# Tuning an antibody against a heavy-metal-associated domain

A lysine projects from a strand of the target and sits between the two chains of an antibody, touched by loops from both. The target is a heavy-metal-associated domain-containing protein from the DPANN group of archaea, and the binder is an antibody Fv. All structures and binding changes described here are computed predictions, not experimental observations.

Target sequence: MKKIELNIKGMHCKSCVMVIKDALTEHEGIKDAEVDLKKGKATVLYDEKLIDAAKIENIISKEGYEAKLLK

Starting design: VH: EVQLVESGGGLVQPGGSLRLSCVASGFTFSNHLMNWVRQAPGKGLEWLSYISSAGDYTYYADSVKGRFTISRDNAKNSMYLQMNSLRAEDTAVYYCVRLLKPHRGSLVAHLFDSWGQGTLVTVSS VL: DIVMTQSPLSLPVTPGEPASISCRSSQSLLALGTNYLDWYLQKPGQSPQLLIYLASYLESGVPDRFSGSGSGTDFTLKISRVEAEDVGVYYCMQDLDGYTFGQGTRLEIK

Modelled complex:
Amino acid sequence: MKKIELNIKGMHCKSCVMVIKDALTEHEGIKDAEVDLKKGKATVLYDEKLIDAAKIENIISKEGYEAKLLK
Amino acid sequence: EVQLVESGGGLVQPGGSLRLSCVASGFTFSNHLMNWVRQAPGKGLEWLSYISSAGDYTYYADSVKGRFTISRDNAKNSMYLQMNSLRAEDTAVYYCVRLLKPHRGSLVAHLFDSWGQGTLVTVSS
Amino acid sequence: DIVMTQSPLSLPVTPGEPASISCRSSQSLLALGTNYLDWYLQKPGQSPQLLIYLASYLESGVPDRFSGSGSGTDFTLKISRVEAEDVGVYYCMQDLDGYTFGQGTRLEIK
């Protein structure tokens, strides 16, 4: 089990937060995600045996947002 | 209605092999991570293995790693456990278990919501 | 690995009286504000069934005489008034990092 943070550009409203959280948590390897609209950040708790950080960035990018791993 | 039906249990000698099956119905099997859990007679529950919904990732408890292999056939709504190099301590009822991942408001839960009736494996000389 | 320890292992109760079961984990189960601790009941001759998830949330159809509390490493399941149908073995389980069950607590009517 690992936790990562990402910067996300393009979030302008609460519906963006829900879209990103739903897209992430649909993947069986993601335990939970916390998306902060004001800070433009997501914190993702995930099972590294089912998903990696590159895939997590890709899930967010496929929804039309820029995502960059912080740590 | 969700149903999980295990089969393939029986009596086997130490060092032997056995293949368990689980047939699922009442839900979209290919959307769910599946698990095997066992219970030795008079003892507690022990999680053994999971397999991802597509079948491309597997994980095992240390007690069975290298001896047991989980697999699935989504076209047949079936999951399997190949058990090799069986030992007396593998004697147990083996359960097929669905992982359900419900979203309840802001909560994301990971639940063993549906269990089969179990199939008994006895490893004895 | 996360070790789950339950107490007591045997719990005889009189019908109508309260019951309390303790579960401790070797590591904190709190992540992103959520406690990854669930409670299951195995009634005699049955497969396990979910009672409580994420420490304190009752599964659908579970009577409200059941409650869960705790955070981090220490968790408690309570039954406010034990009924005959509550007999069985209660297991806590962590689902933060893999899955690990406690040893079980056998609840019996005395």

Numbering runs sequentially along each chain, and antibody residues are labelled heavy or light. The lysine is target Lys31, which initially meets heavy His110, light Tyr36 and light Asp95. On one side, the third heavy-chain binding loop, CDR-H3, reaches the helix carrying target Thr25. On another, CDR-H2 meets target loop residues Glu28, Asp47, Lys49 and Leu50. The starting design serves as the current lead until a variant scores above it.

## Trial 1: heavy H103S + light L32T

The pair heavy H103S + light L32T is predicted to weaken binding and is dropped. In the current lead, heavy His103 of CDR-H3 rests against target Thr25 and hydrogen-bonds to it, while light Leu32 of CDR-L1 covers target Asp32, Thr43 and Leu45. The variant cannot be placed reliably on the target. Both new side chains are smaller and may give up contact, but their effects cannot be separated.

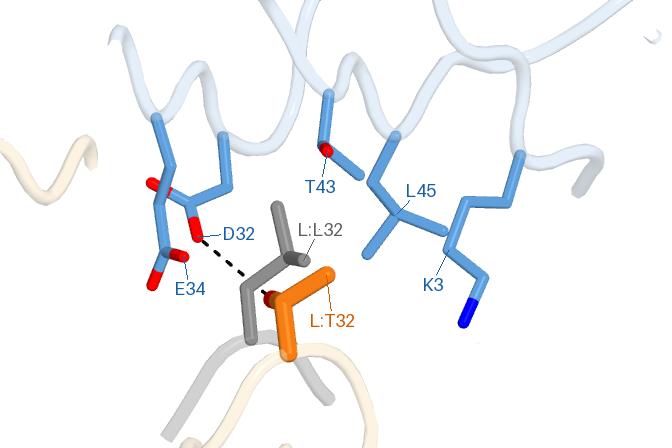
Light L32T is shown with the old side chain in gray, the new one in orange, and target Lys3, Asp32, Glu34, Thr43 and Leu45 in blue. Here and below, any dashes link polar atoms that lie close in one sampled model; the discussion ignores those that don't recur across predictions.

## Trial 2: light L96Y

Light L96Y scores far below the current lead. Light Leu96, in CDR-L3, only grazes target Met1, Lys31 and Leu45, and the tyrosine variant has no dependable binding geometry. Sparse contact need not mean spare room: a rigid aromatic ring may crowd the interface or disturb its own loop.

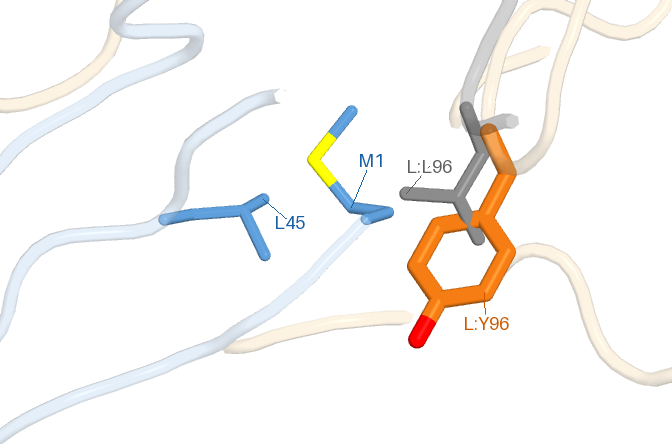
Light L96Y is overlaid on the earlier design's pose, beside target Met1 and Leu45.

## Trial 3: heavy H110F + light L32A

Combining heavy H110F + light L32A is predicted to diminish binding sharply. Heavy His110 of CDR-H3 lies against target Lys31, and phenylalanine keeps a ring there without the hydrogen-bonding nitrogens. Alanine removes most of the side chain that light Leu32 lays across the target's strands. The new complex is too uncertain to interpret. Two unfavorable pairs now share a shortened light Leu32, which casts suspicion on that change without isolating it.

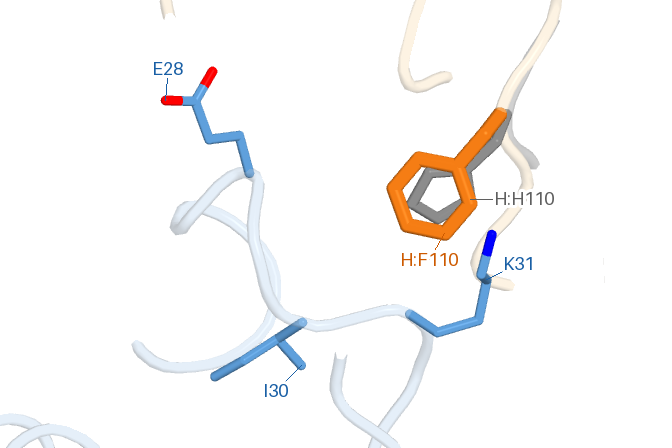
Heavy H110F is superimposed on the earlier design's pose, with target Glu28, Ile30 and Lys31.

## Trial 4: heavy H103Y

With heavy H103Y, predicted binding is essentially unchanged, and the current lead stays. Tyrosine keeps the hydrogen bond to target Thr25 but loses histidine's packing against it. Either polar ring seems adequate beside this helix.

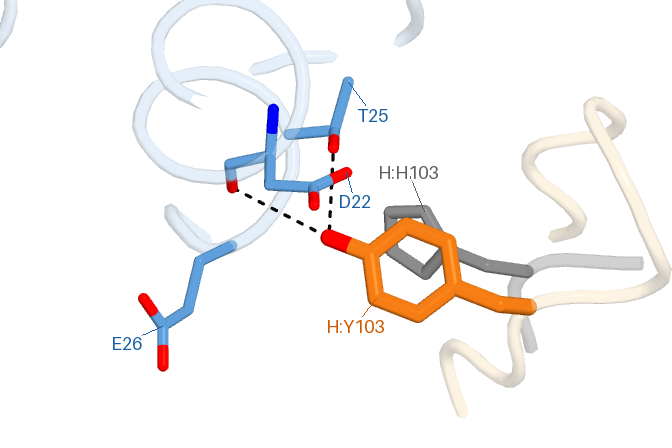
Heavy H103Y appears beside target Asp22, Thr25 and Glu26.

## Trial 5: light Y36L

The substitution light Y36L is predicted to weaken binding greatly. Light Tyr36 of CDR-L1 presses against target Lys31 and Leu45, whereas the leucine variant finds no convincing placement. An aromatic ring offers a broad face to the hydrocarbon portions of both target side chains, and a shorter, branched residue probably cannot span them.

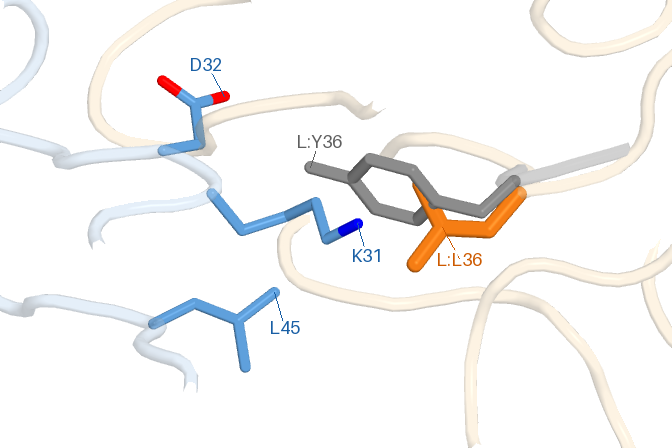
Light Y36L is laid onto the earlier design's pose, near target Lys31, Asp32 and Leu45.

## Trial 6: light D97E

Light D97E scores far below the current lead, which is still the starting design. Light Asp97 of CDR-L3 sits against target Met1, and the variant's contacts cannot be assigned with confidence. Glutamate keeps the charge and adds one methylene group, so side-chain length or loop shape is the likely issue.

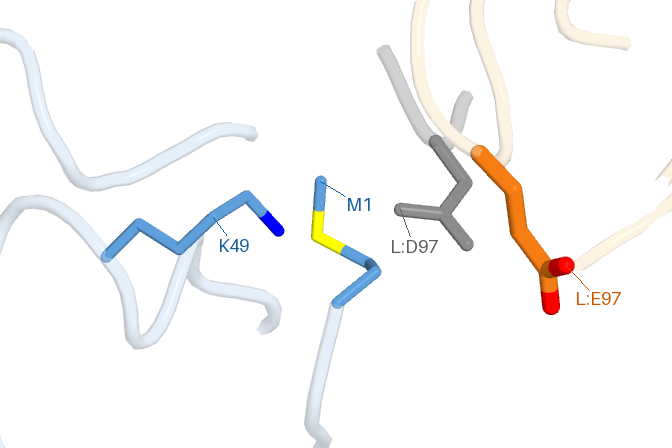
Light D97E is overlaid on the earlier design's pose, with target Met1 and Lys49.

## Trial 7: light D95N

Light D95N is predicted to strengthen binding and joins the current lead. This CDR-L3 position makes a backbone hydrogen bond to target Lys31 both before and after the substitution. The new contact appears elsewhere, as heavy His110 hydrogen-bonds to the backbone of that same lysine.

Asparagine preserves aspartate's approximate shape while removing its charge, which may let the neighboring loops settle more favorably. An acid near a lysine is not automatically the best choice, particularly when their contact runs through the backbone.

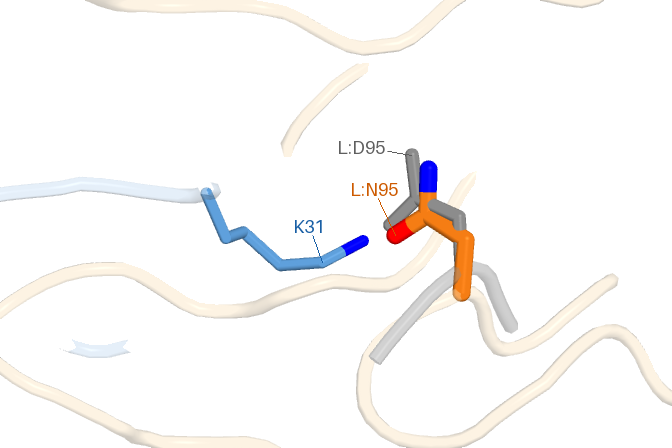
Light D95N is shown next to target Lys31.

## Trial 8: heavy T58S + heavy H103R

Together, heavy T58S + heavy H103R score about level with the current lead, and neither is kept. Heavy position 58, in CDR-H2, has no persistent target contact with either side chain. Heavy His103 only rests against target Thr25 in this lead, while arginine hydrogen-bonds to it and forms a salt bridge with target Asp22.

Heavy Val108 also gains contact with target Asp32, but heavy Lys101 loses its hydrogen bond to the backbone of target Ile30. The gains and the loss may cancel, and water often competes effectively with a surface salt bridge.

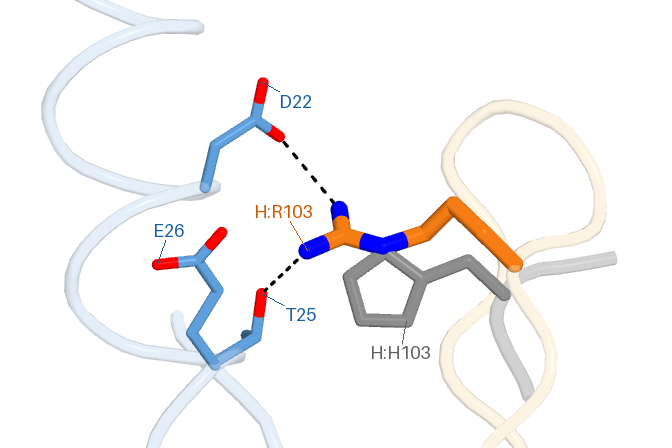
Heavy H103R is drawn with target Asp22, Thr25 and Glu26.

## Trial 9: heavy Y57K

The substitution heavy Y57K is predicted to boost binding greatly and is carried forward with light D95N. The CDR-H2 tyrosine only brushes target Lys49 and Leu50, whereas lysine settles against Leu50. Its flexible hydrocarbon stem may fit where a rigid ring cannot. The positive charge could also suit a region containing target Glu28 and Asp47, although no new salt bridge appears.

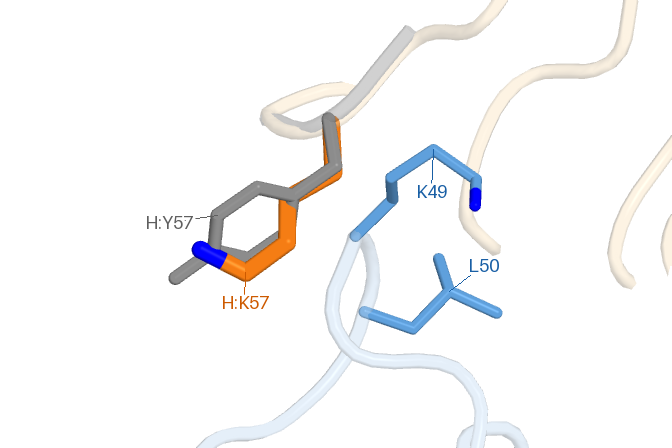
Heavy Y57K appears alongside target Lys49 and Leu50.

## Trial 10: heavy H110N

Heavy H110N makes little difference to predicted binding, so the current lead stands. Histidine's packing against target Lys31 dwindles to a faint contact with asparagine, and heavy Lys101 loses its hydrogen bond to the backbone of target His27. Neither interaction appears essential in this setting.

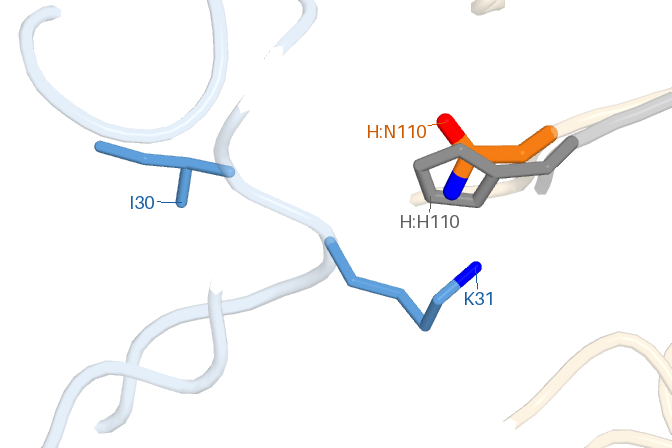
Heavy H110N is shown with target Ile30 and Lys31.

## Trial 11: heavy L33M

The heavy L33M variant scores on a par with the current lead and is set aside. Heavy Leu33 of CDR-H1 touches target Leu50, and the longer methionine reaches target Glu28 as well. Heavy His103 also regains its hydrogen bond to target Thr25. These extra contacts bring no clear predicted benefit.

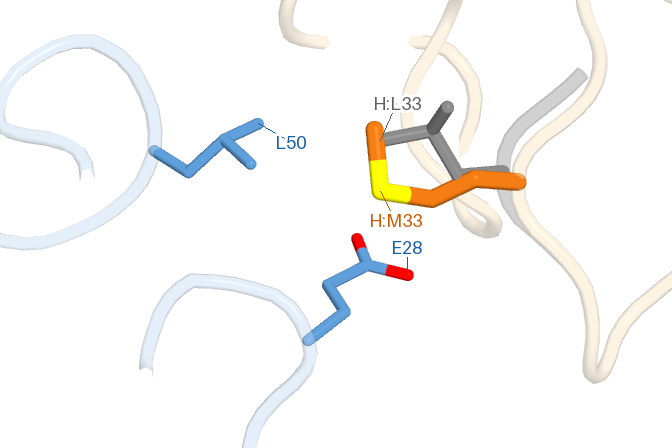
Heavy L33M is drawn beside target Glu28 and Leu50.

## Trial 12: heavy K101L + light A31G

The combination heavy K101L + light A31G is predicted to diminish binding. Heavy Lys101 of CDR-H3 hydrogen-bonds to the backbones of target Thr25, His27 and Ile30, where the helix gives way to a loop. Carbonyl oxygens exposed at a helix end are natural partners for lysine's ammonium group. Leucine cannot make these bonds and instead leans on target Glu28, as heavy Leu33 now does too.

Light position 31, in CDR-L1, skims target Leu45 as either alanine or glycine. Losing the lysine is therefore the likelier cause, though glycine's flexibility may contribute.

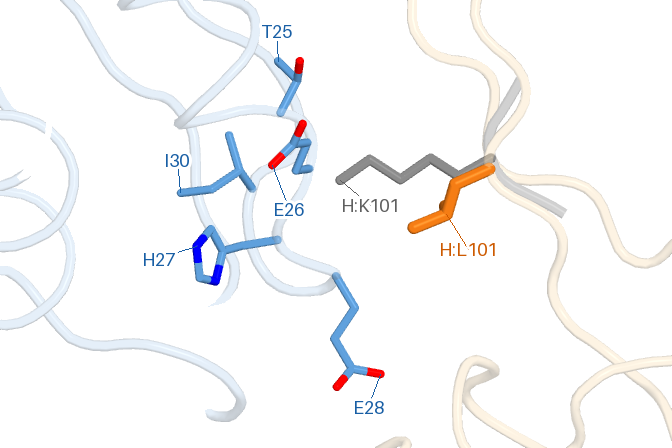
Heavy K101L is shown among target Thr25, Glu26, His27, Glu28 and Ile30.

## Trial 13: heavy S53D

Heavy S53D leaves predicted binding about the same and is not adopted. Heavy Ser53 of CDR-H2 holds target Glu28 through both backbone and side-chain hydrogen bonds. Aspartate retains the backbone bond and lies against the glutamate, bringing two negative charges together. That packing, along with a restored hydrogen bond from heavy His103 to target Thr25, may offset the expected repulsion.

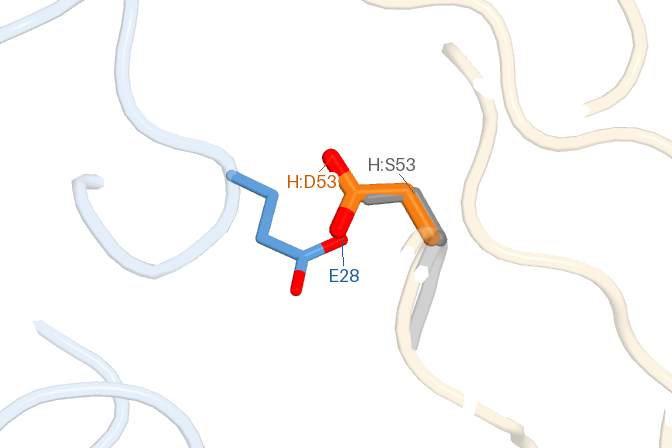
Heavy S53D appears next to target Glu28.

## Trial 14: heavy H110Y

With heavy H110Y, the design scores roughly even with the current lead, which is retained. Tyrosine preserves the packing against target Lys31 and adds hydrogen bonds to the backbones of target Ile30 and Lys31, while heavy Leu33 gains contact with target Glu28. Histidine, asparagine and tyrosine thus fare alike despite quite different contacts, suggesting a tolerant position.

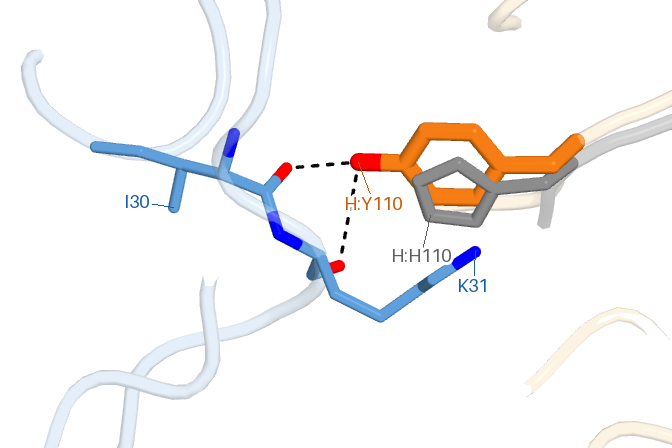
Heavy H110Y is drawn with target Ile30 and Lys31.

## Trial 15: heavy P102K + heavy H110N

The pair heavy P102K + heavy H110N is predicted to strengthen binding, and both substitutions enter the current lead. Heavy position 102 makes no lasting target contact as proline or lysine, and asparagine at heavy position 110 again loosens the contact with target Lys31. Heavy Lys101 gains packing against target Glu26 while losing its bond to the backbone of target His27, and heavy Leu33 reaches target Glu28.

Because heavy H110N alone is neutral on the same lead, the gain points to heavy P102K, by itself or in cooperation with the asparagine. Replacing proline may relax CDR-H3, and the added charge may complement nearby target acids. The contacts do not settle the mechanism.

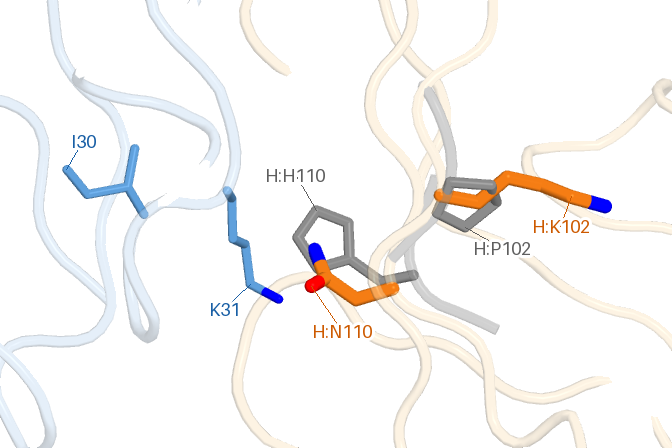
Heavy P102K + heavy H110N are shown with target Ile30 and Lys31.

## Trial 16: heavy S52H

Heavy S52H scores far below the current lead and is discarded. The small CDR-H2 serine scarcely reaches target Glu28 and Leu50, while histidine presses against both and hydrogen-bonds to the glutamate. Heavy Lys57 gains a bond to the backbone of target Leu50, and heavy Leu33 trades its packing against target Glu28 for a backbone hydrogen bond. These contacts do not explain the large predicted loss, although crowding or the cost of burying a polar ring might.

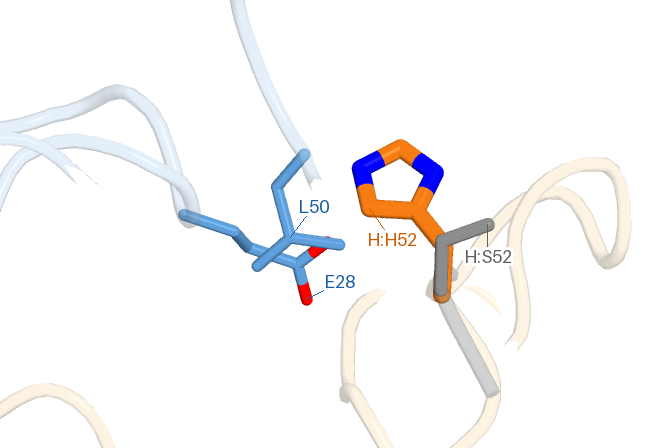
Heavy S52H appears with target Glu28 and Leu50.

## The resulting design: light D95N + heavy Y57K + heavy P102K + heavy H110N

The best design overall comes from trial 15. It scores far above the starting design, and its interface is predicted with confidence.

Final design: VH: EVQLVESGGGLVQPGGSLRLSCVASGFTFSNHLMNWVRQAPGKGLEWLSYISSAGDKTYYADSVKGRFTISRDNAKNSMYLQMNSLRAEDTAVYYCVRLLKKHRGSLVANLFDSWGQGTLVTVSS VL: DIVMTQSPLSLPVTPGEPASISCRSSQSLLALGTNYLDWYLQKPGQSPQLLIYLASYLESGVPDRFSGSGSGTDFTLKISRVEAEDVGVYYCMQNLDGYTFGQGTRLEIK

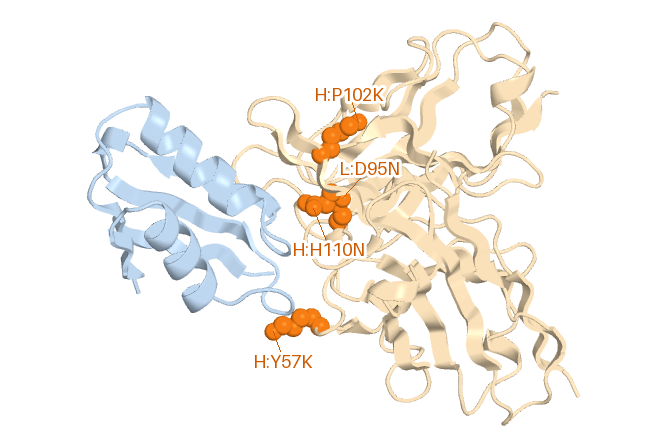
The whole final complex is shown with the target in pale blue, the antibody in pale orange, and side chains that differ from the start as orange spheres.

## What this target wants from a binder

Over the target's strands, the predictions favor an aromatic ring at light position 36, against target Lys31 and Leu45, and neutral asparagine over aspartate at light position 95. They prefer the short aspartate at light position 97, beside target Met1. Paired substitutions also suggest keeping light Leu32 on the strands and heavy Lys101 at the helix end.

Along the target's loops, the largest predicted gain comes from a flexible lysine at heavy position 57, against target Leu50. Heavy Ser53 holds target Glu28, while heavy Tyr50 and Tyr59, both untested, meet target Asp47 and Lys49 respectively. Within CDR-H3, lysine is favored over proline at heavy position 102, at least alongside heavy Asn110, and heavy positions 103 and 110 accept several polar side chains.

Every accepted step makes the antibody more positive, though the level result with heavy Arg103 suggests that charge alone is insufficient. The predictions argue against extra bulk at heavy position 52 and light positions 96 and 97, and against choosing a side chain merely because it makes more contacts.